Tuning a minibinder against bacterial ribulose-phosphate 3-epimerase

The target is a bacterial ribulose-phosphate 3-epimerase: MTSTRRLAPLLAPSLLAADFANLQFEIERLAGSAADWLHCDIMDGRFVPNISFGVPVLQAIGRHAKQPLDVHLMIEEPQNYLAAVRNAGATNITVHYEACPHLHRVIQQIKALGCRAGVALNPHTPVWLLEDIAADLDVVCVMSVNPGFGGQAFIPNTLRKVAALKELLVDSGSSALIEVDGGVSRDNAAALVEAGADVLVAGNFVFGSPDPVATLAELRAQLSESEMLEDESEESQHA

The starting binder has 75 residues: GPSPEARARAERLMELLAEVAWWLVEMGLYDEKNFRRFARMFIAEFIDDPELIAYLEEELEELIPEAEEEARRRQ

Predicted starting complex, target first:
């Protein structure tokens, strides 16, 4: 039984870059867009030097969102907040490797809540540190900027890390999706997908544009055209 | 003066800032210096009108002492 696995990547706009003074509108206009997930960054001012929004704001996002919530916890002691984040409507809960000395336990806690379990890696953290837990993960998020600041430039070493992570996941028999967060734009999206990325998180590129919905549609179309050309040159088509 | 829409926008931002402050207090993570930096960054990012900025700064000066007092009571 064989099927093509090269599907267009998932697009996850990051609400961190949205207009917080008009957040409901920002969420509602995405309901009919090319956005697959809504990426929600929770920052506590301790693990990262900035604060974003907490669980009460996440609950408000969940009441209005039509897409799954992809929650990224940039907080100390994330194991203490998993249930509250789940109850706020999270589909994915991603914790940082660097915040979890007992990572395996935290991953099992997330799964026990019925959420997809993710791990984020800071730019300096090697992907091979996940070797012995890779099969337990649903998402691995490779940070392509330092966490805690929006609007940063994409870190080029991310492409090498994504490729290395893809190889590690295949070798481990892991079905985890590779997510990239930070500085994603039309200029690097195709290279990231080619390297193995499955989910692209885009903040400023989307919300800093004149029309975020149109920007997402254009990115979707660009990446779908790239997938179509690859299919014609090396793989069977899917209808 | 600011339009009704601009005033509503500032009010929504203030509500968000208050919710974040109380969440940090509940978690035992509240720090006045960090919260002030966060709040002023958010105000500057989203509000251009000097009258509305002054309004939000006044509201923060009421919120911050209450949040700090409650954070101390929970320690």
């Amino acid at each position: 039984m064989t099927s093509t696995r090269r599907l267009a990547p998932l697009l996850a706009p990051s609400l961190l870059a949205a207009d917080f003074a008009n957040l409901q509108f920002e969420i509602e206009r995405l309901a009919g867009s090319a956005a697959d997930w809504l990426h929600c960054d929770i920052m506590d001012g301790r693990f990262v030097p900035n604060i974003s929004f907490g669980v009460p704001v996440l609950q408000a996002i969940g009441r209005h969102a039509k897409q799954p919530l992809d929650v990224h916890l940039m907080i100390e002691e994330p194991q203490n907040y998993l249930a509250a984040v789940r109850n706020a409507g999270a589909t994915n809960i991603t914790v940082h490797y660097e915040a979890c000395p007992h990572l395996h336990r935290v991953i099992q806690q997330i799964k026990a809540l019925g959420c997809r379990a993710g791990v984020a890696l800071n730019p300096h953290t090697p992907v091979w540190l996940l070797e012995d837990i890779a099969a337990d993960l649903d998402v691995v998020c490779v940070m392509s900027v330092n966490p805690g600041f929006g609007g940063q430039a994409f870190i080029p070493n991310t492409l090498r890390k994504v490729a290395a992570l893809k190889e590690l996941l295949v070798d481990s028999g892991s079905s985890a999706l590779i997510e990239v967060d930070g500085g994603v734009s039309r200029d690097n999206a195709a290279a990231l997908v080619e390297a193995g990325a499955d989910v692209l998180v885009a903040g400023n590129f989307v919300f800093g544009s004149p029309d975020p919905v149109a920007t997402l549609a254009e990115l979707r179309a660009q990446l779908s055209e790239s997938e179509m050309l690859e299919d014609e040159s090396e793989e069977s088509q899917h209808a | 003066g600011p339009s009704p829409e601009a005033r509503a926008r500032a009010e929504r931002l203030m509500e968000l800032l208050a919710e974040v402050a109380w969440w940090l207090v509940e978690m035992g993570l509240y720090d006045e210096k960090n919260f002030r930096r966060f709040a002023r960054m958010f105000i500057a990012e989203f509000i251009d009108d000097p009258e509305l900025i002054a309004y939000l700064e006044e509201e923060l000066e009421e919120l911050i002492p209450e949040a700090e007092e409650e954070a101390r009571r929970r320690q």

Structures and outcomes alike are computed predictions, not measurements from an assay.

Step 1 makes the edit V20E in the binder's first helix, and predicted affinity falls. The valine lightly brushes target I51, S52, F53, G54 and V57. The glutamate variant has no reliable modelled pose, so its contacts are unknown. A charge may be costly to accommodate here, at least with the rest of the binder unchanged. The starting design remains the current lead.

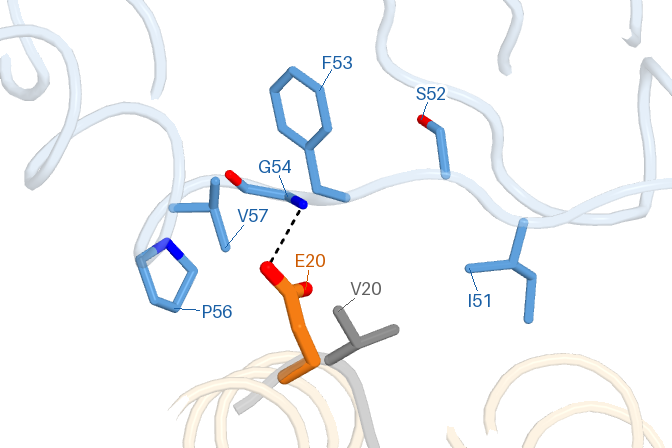
V20E beside target I51, S52, F53, G54, P56 and V57, with the old side chain gray, the new one orange and target residues blue. These views use one predicted model apiece and draw its polar contacts as dashes; only those that persist from model to model count as bonds in the text.

Step 2 tries F46N in the second helix, which is predicted to diminish binding sharply. The phenylalanine rests against target D19 and F20, while the variant cannot be placed with confidence. Asparagine is small and polar, and probably cannot replace the broad nonpolar face that meets the target's ring.

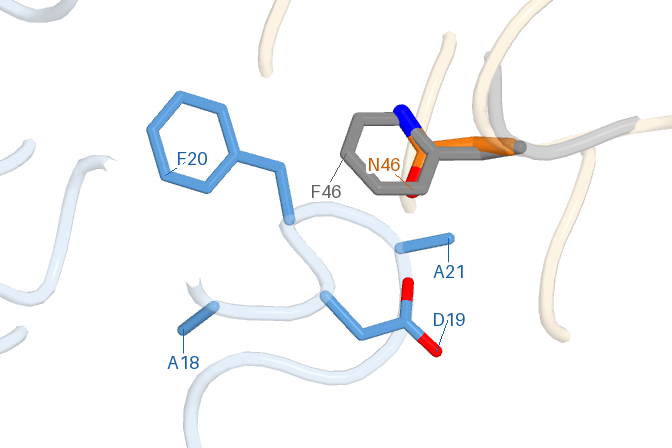
F46N, overlaid on the earlier pose, near target A18, D19, F20 and A21.

With N34M in step 3, predicted affinity decreases. This second-helix asparagine only grazes target G45 and I51. Methionine offers a longer, flexible, nonpolar side chain but yields no dependable pose, and such faint original contacts do not explain the loss.

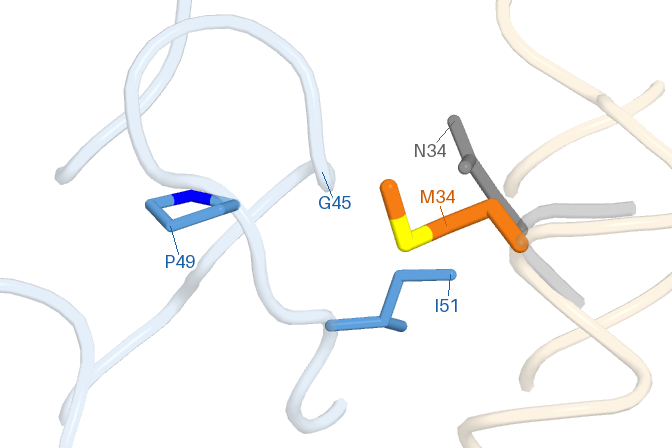
N34M beside target G45, P49 and I51.

Step 4 combines W23L+M27E+F42L+A44Q and is predicted to be severely damaging. In the binder's first helix, W23 covers target I42, G54, V55 and P56, and M27 leans on target Y81. In the second, F42 meets target F20, while A44 has no consistent partner. Shrinking two aromatic side chains and putting a charge in place of methionine plausibly removes much nonpolar packing, but the new pose is uncertain and no single edit can be blamed.

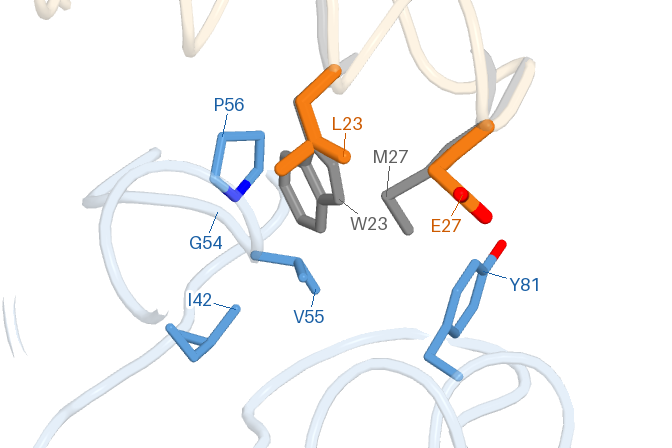
W23L and M27E, overlaid on the earlier pose, with target I42, G54, V55, P56 and Y81.

In step 5 the edit is F35Q, and predicted affinity falls steeply. Binder F35, in the second helix, makes only glancing contact with target I51, and the variant finds no convincing pose. So light a touch hardly accounts for the drop. The ring may instead support the binder's own fold in a way that polar glutamine cannot.

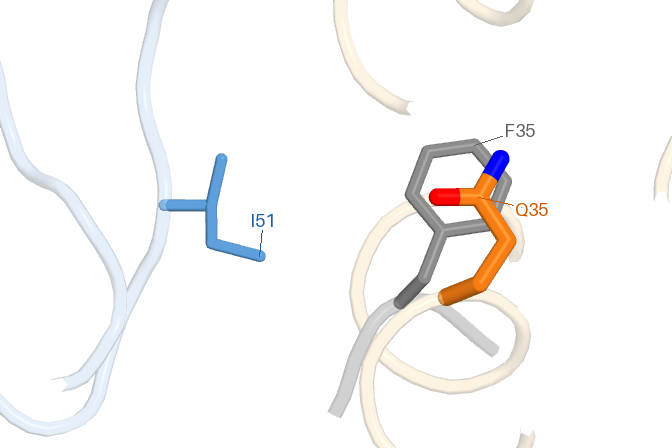
F35Q, overlaid on the earlier pose, near target I51.

Step 6 puts L29P in the loop between those helices, and it is predicted to be tolerated, with essentially no change. Leucine lies against target D44 and R46 and makes a backbone hydrogen bond to the latter. Proline, which has no backbone NH, keeps only the packing with R46. Elsewhere, binder M27 gains target D44 and binder F38 loses target S52. The loop seems able to spare both the leucine and its hydrogen bond, but the edit is not carried forward.

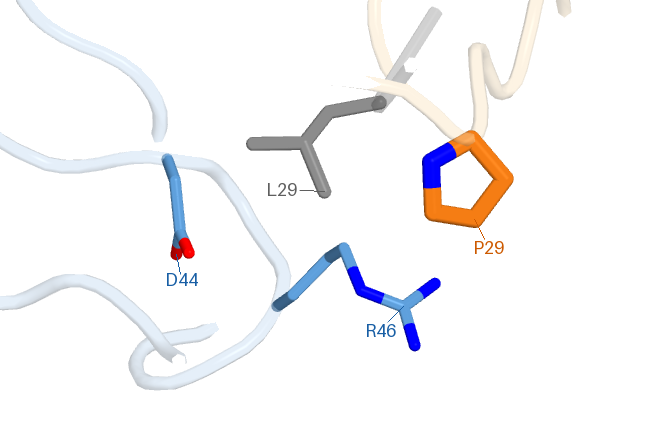
L29P next to target D44 and R46.

Step 7 tests F46V, and predicted affinity decreases greatly. The phenylalanine's packing against target D19 and F20 gives way to an unresolved pose. Since nonpolar valine fares badly just as asparagine does, this site probably needs the size or flat shape of the ring as well as its hydrophobicity.

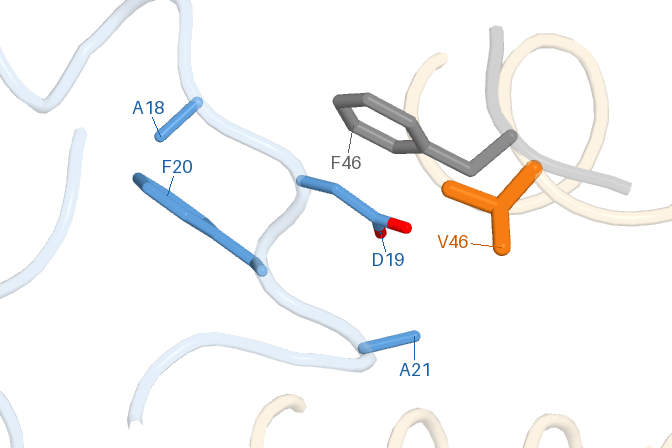
F46V with target A18, D19, F20 and A21.

Step 8, L13M, is predicted to diminish binding strongly. This first-helix leucine sits against target F20 and A21, and the methionine variant has no trustworthy placement. The exchange looks conservative, but it trades a compact, branched side chain for a longer, more mobile one, which suggests that shape matters here.

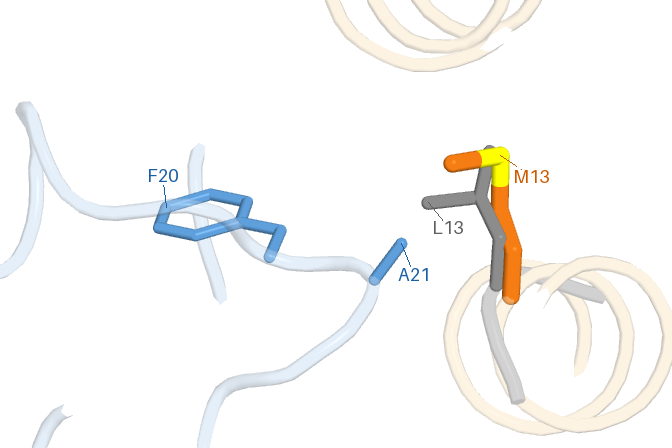
L13M, overlaid on the earlier pose, beside target F20 and A21.

Step 9 brings V20A+W23L+F38W+F42I, and predicted affinity falls a long way. In the current lead, binder V20, W23 and F38 lie along the target stretch from I51 to V57, with F38 against I51 and S52, while binder F42 meets target F20. The variant's pose is unclear. Three smaller side chains could leave gaps and the larger tryptophan could crowd its site, but these effects cannot be separated.

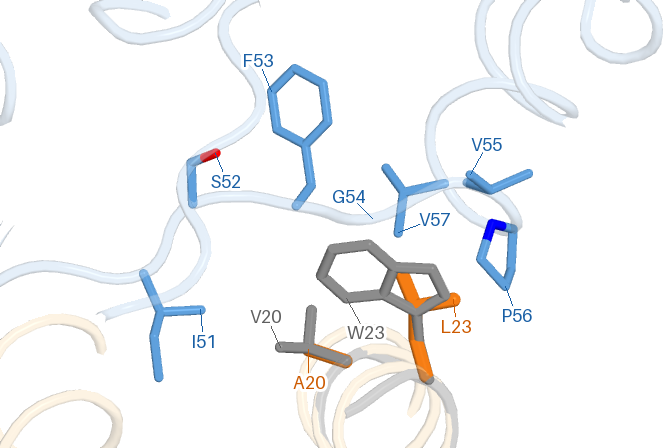
W23L and V20A, overlaid on the earlier pose, along target I51 through V57.

The edits of step 10, R9K+R12P+N34L+F46Y, are predicted to be highly damaging. Beforehand, binder R9 forms a salt bridge with target D19 and touches target A21, whose backbone takes a hydrogen bond from binder R12. Binder N34 skims target G45 and I51, and binder F46 meets target D19 and F20. No reliable pose remains afterwards. Proline could disrupt the first helix, and tyrosine's hydroxyl could suit its site poorly, though neither is tested alone.

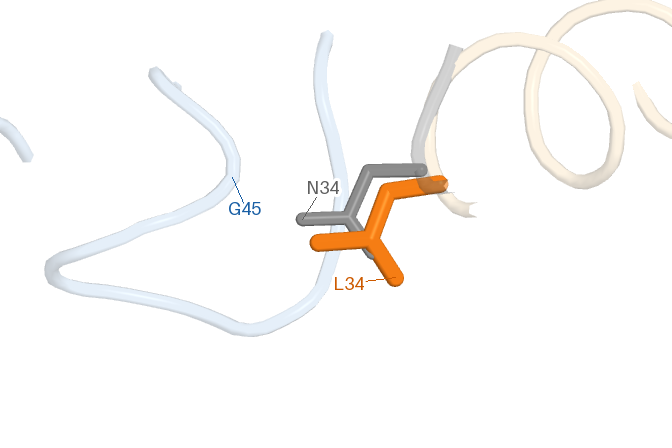
N34L, overlaid on the earlier pose, near target G45.

Step 11 makes E19A in the first helix, and predicted affinity rises. Both glutamate and alanine only brush target P56 and V57, so the contacts do not explain the gain. Removing a charge beside two nonpolar residues may help, as may alanine's preference for helices. The E19A design becomes the current lead.

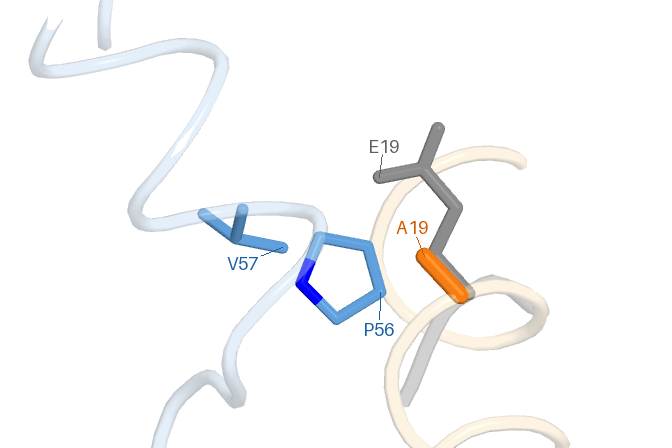
E19A beside target P56 and V57.

Adding L13I in step 12 decreases predicted affinity. In the current lead the leucine presses on target F20, whereas isoleucine meets target A21 instead. Moving the branch point toward the backbone apparently alters the fit, which agrees with the shape preference suggested by methionine. Leucine stays.

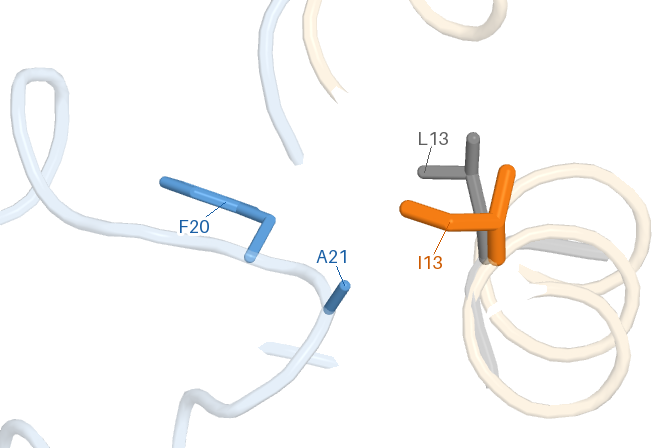
L13I with target F20 and A21.

Step 13 applies A8R+V20E+L29A+N34L, which is predicted to boost binding. Binder position 8 has no stable target contact before or after. Binder E20 keeps the packing that valine makes with target F53 in the current lead, and adds a hydrogen bond to the backbone of target G54. Binder A29 still touches target R46. Binder L34 trades asparagine's hydrogen bond to the backbone of target G45 for packing against G45 and I51. Nearby, binder W23 exchanges target I42 for Y81, and binder M27 gains target D44 and I75.

All four edits join E19A in the current lead, and none can take the credit alone. V20E by itself lowers predicted affinity in the starting design, so either its effect depends on the surrounding residues or the other edits outweigh its cost.

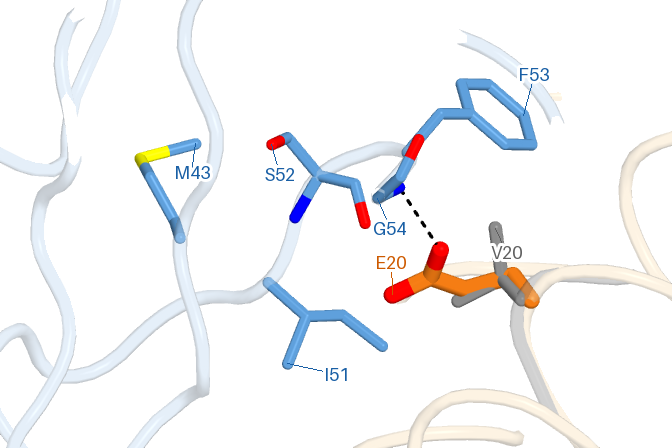
V20E among target M43, I51, S52, F53 and G54.

With R9N+W23D+L24W+F38W in step 14, predicted affinity falls sharply. The edits remove the positive charge that pairs with target D19 and replace the tryptophan covering target G54, V55, P56 and Y81 with a small acid. They also enlarge binder L24 and F38, both of which meet target I51. Lost attraction and crowding are both plausible, but the variant has no credible pose to distinguish them. The current lead is unchanged.

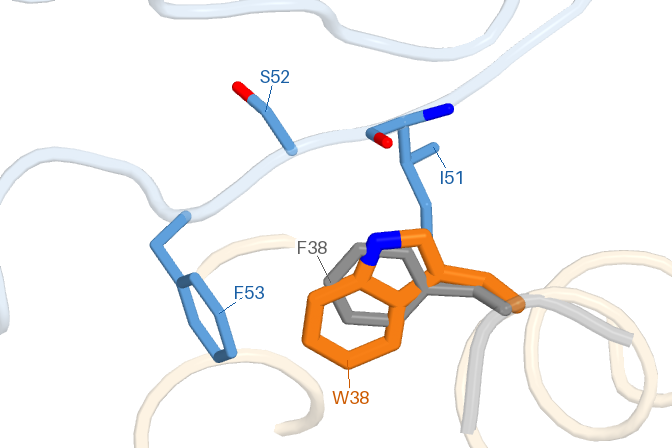
F38W, overlaid on the earlier pose, near target I51, S52 and F53.

Step 15 tries R12N in the first helix, and predicted affinity increases. In the current lead the arginine only skims target A21 and N22. Asparagine settles against A21 and hydrogen bonds to its backbone, while binder L13 gains packing with target F20 and binder L34 with target P49. A short amide may reach this backbone more neatly than a long, flexible arginine. The edit is kept.

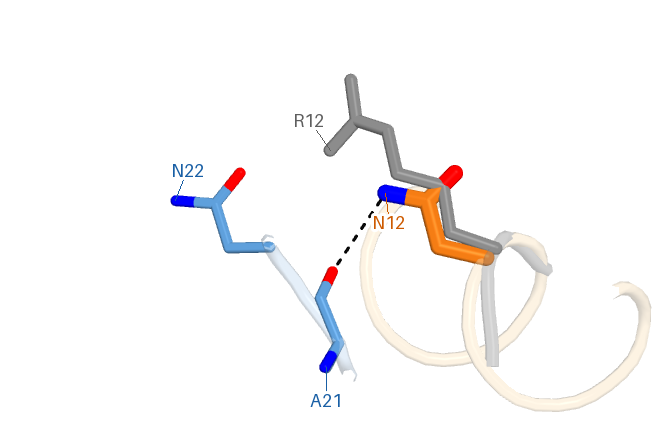
R12N beside target A21 and N22.

The best design carries A8R+R12N+E19A+V20E+L29A+N34L, and its predicted affinity is far above that of the start, with a confidently modelled interface. Its sequence is: GPSPEARRRAENLMELLAAEAWWLVEMGAYDEKLFRRFARMFIAEFIDDPELIAYLEEELEELIPEAEEEARRRQ

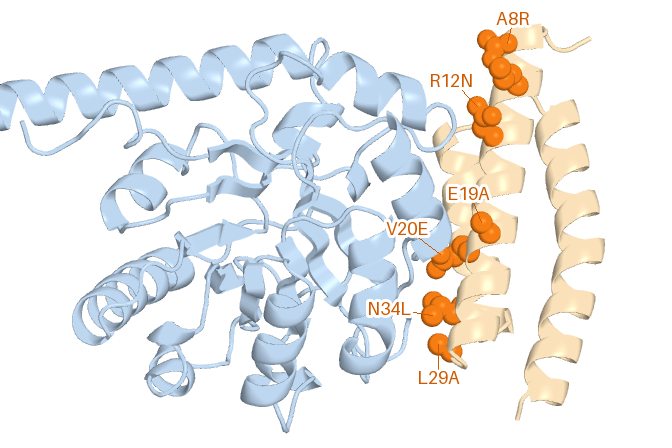
The whole final complex, with the target pale blue, the binder pale orange and side chains that differ from the start as orange spheres.

The predictions favor a binder that surrounds target F20 with well-fitted nonpolar side chains: L13, L16, F42 and F46. Single edits support leucine at 13 and phenylalanine at 46 most directly. At the edge of this cluster, binder R9 pairs with target D19, and a short amide at binder position 12 bonds to the backbone of target A21.

Across the rest of the site, the favored design lays W23 over target G54 through P56 and Y81, sets M27 against target D44, I75 and Y81, and gathers L24, L34 and F38 around target I51. Binder E20 hydrogen bonds to the backbone of target G54, and binder R37 to target N50 and the backbone of P49. Alanine is preferred to glutamate at binder position 19, and loop position 29 accepts smaller residues, while E20 and L34 are supported only as part of a combination.

The predictions argue against small replacements for binder F46, glutamine at 35, methionine at 34 and even close relatives of leucine at 13. They also disfavor every tested combination that replaces binder W23 together with F38 or F42.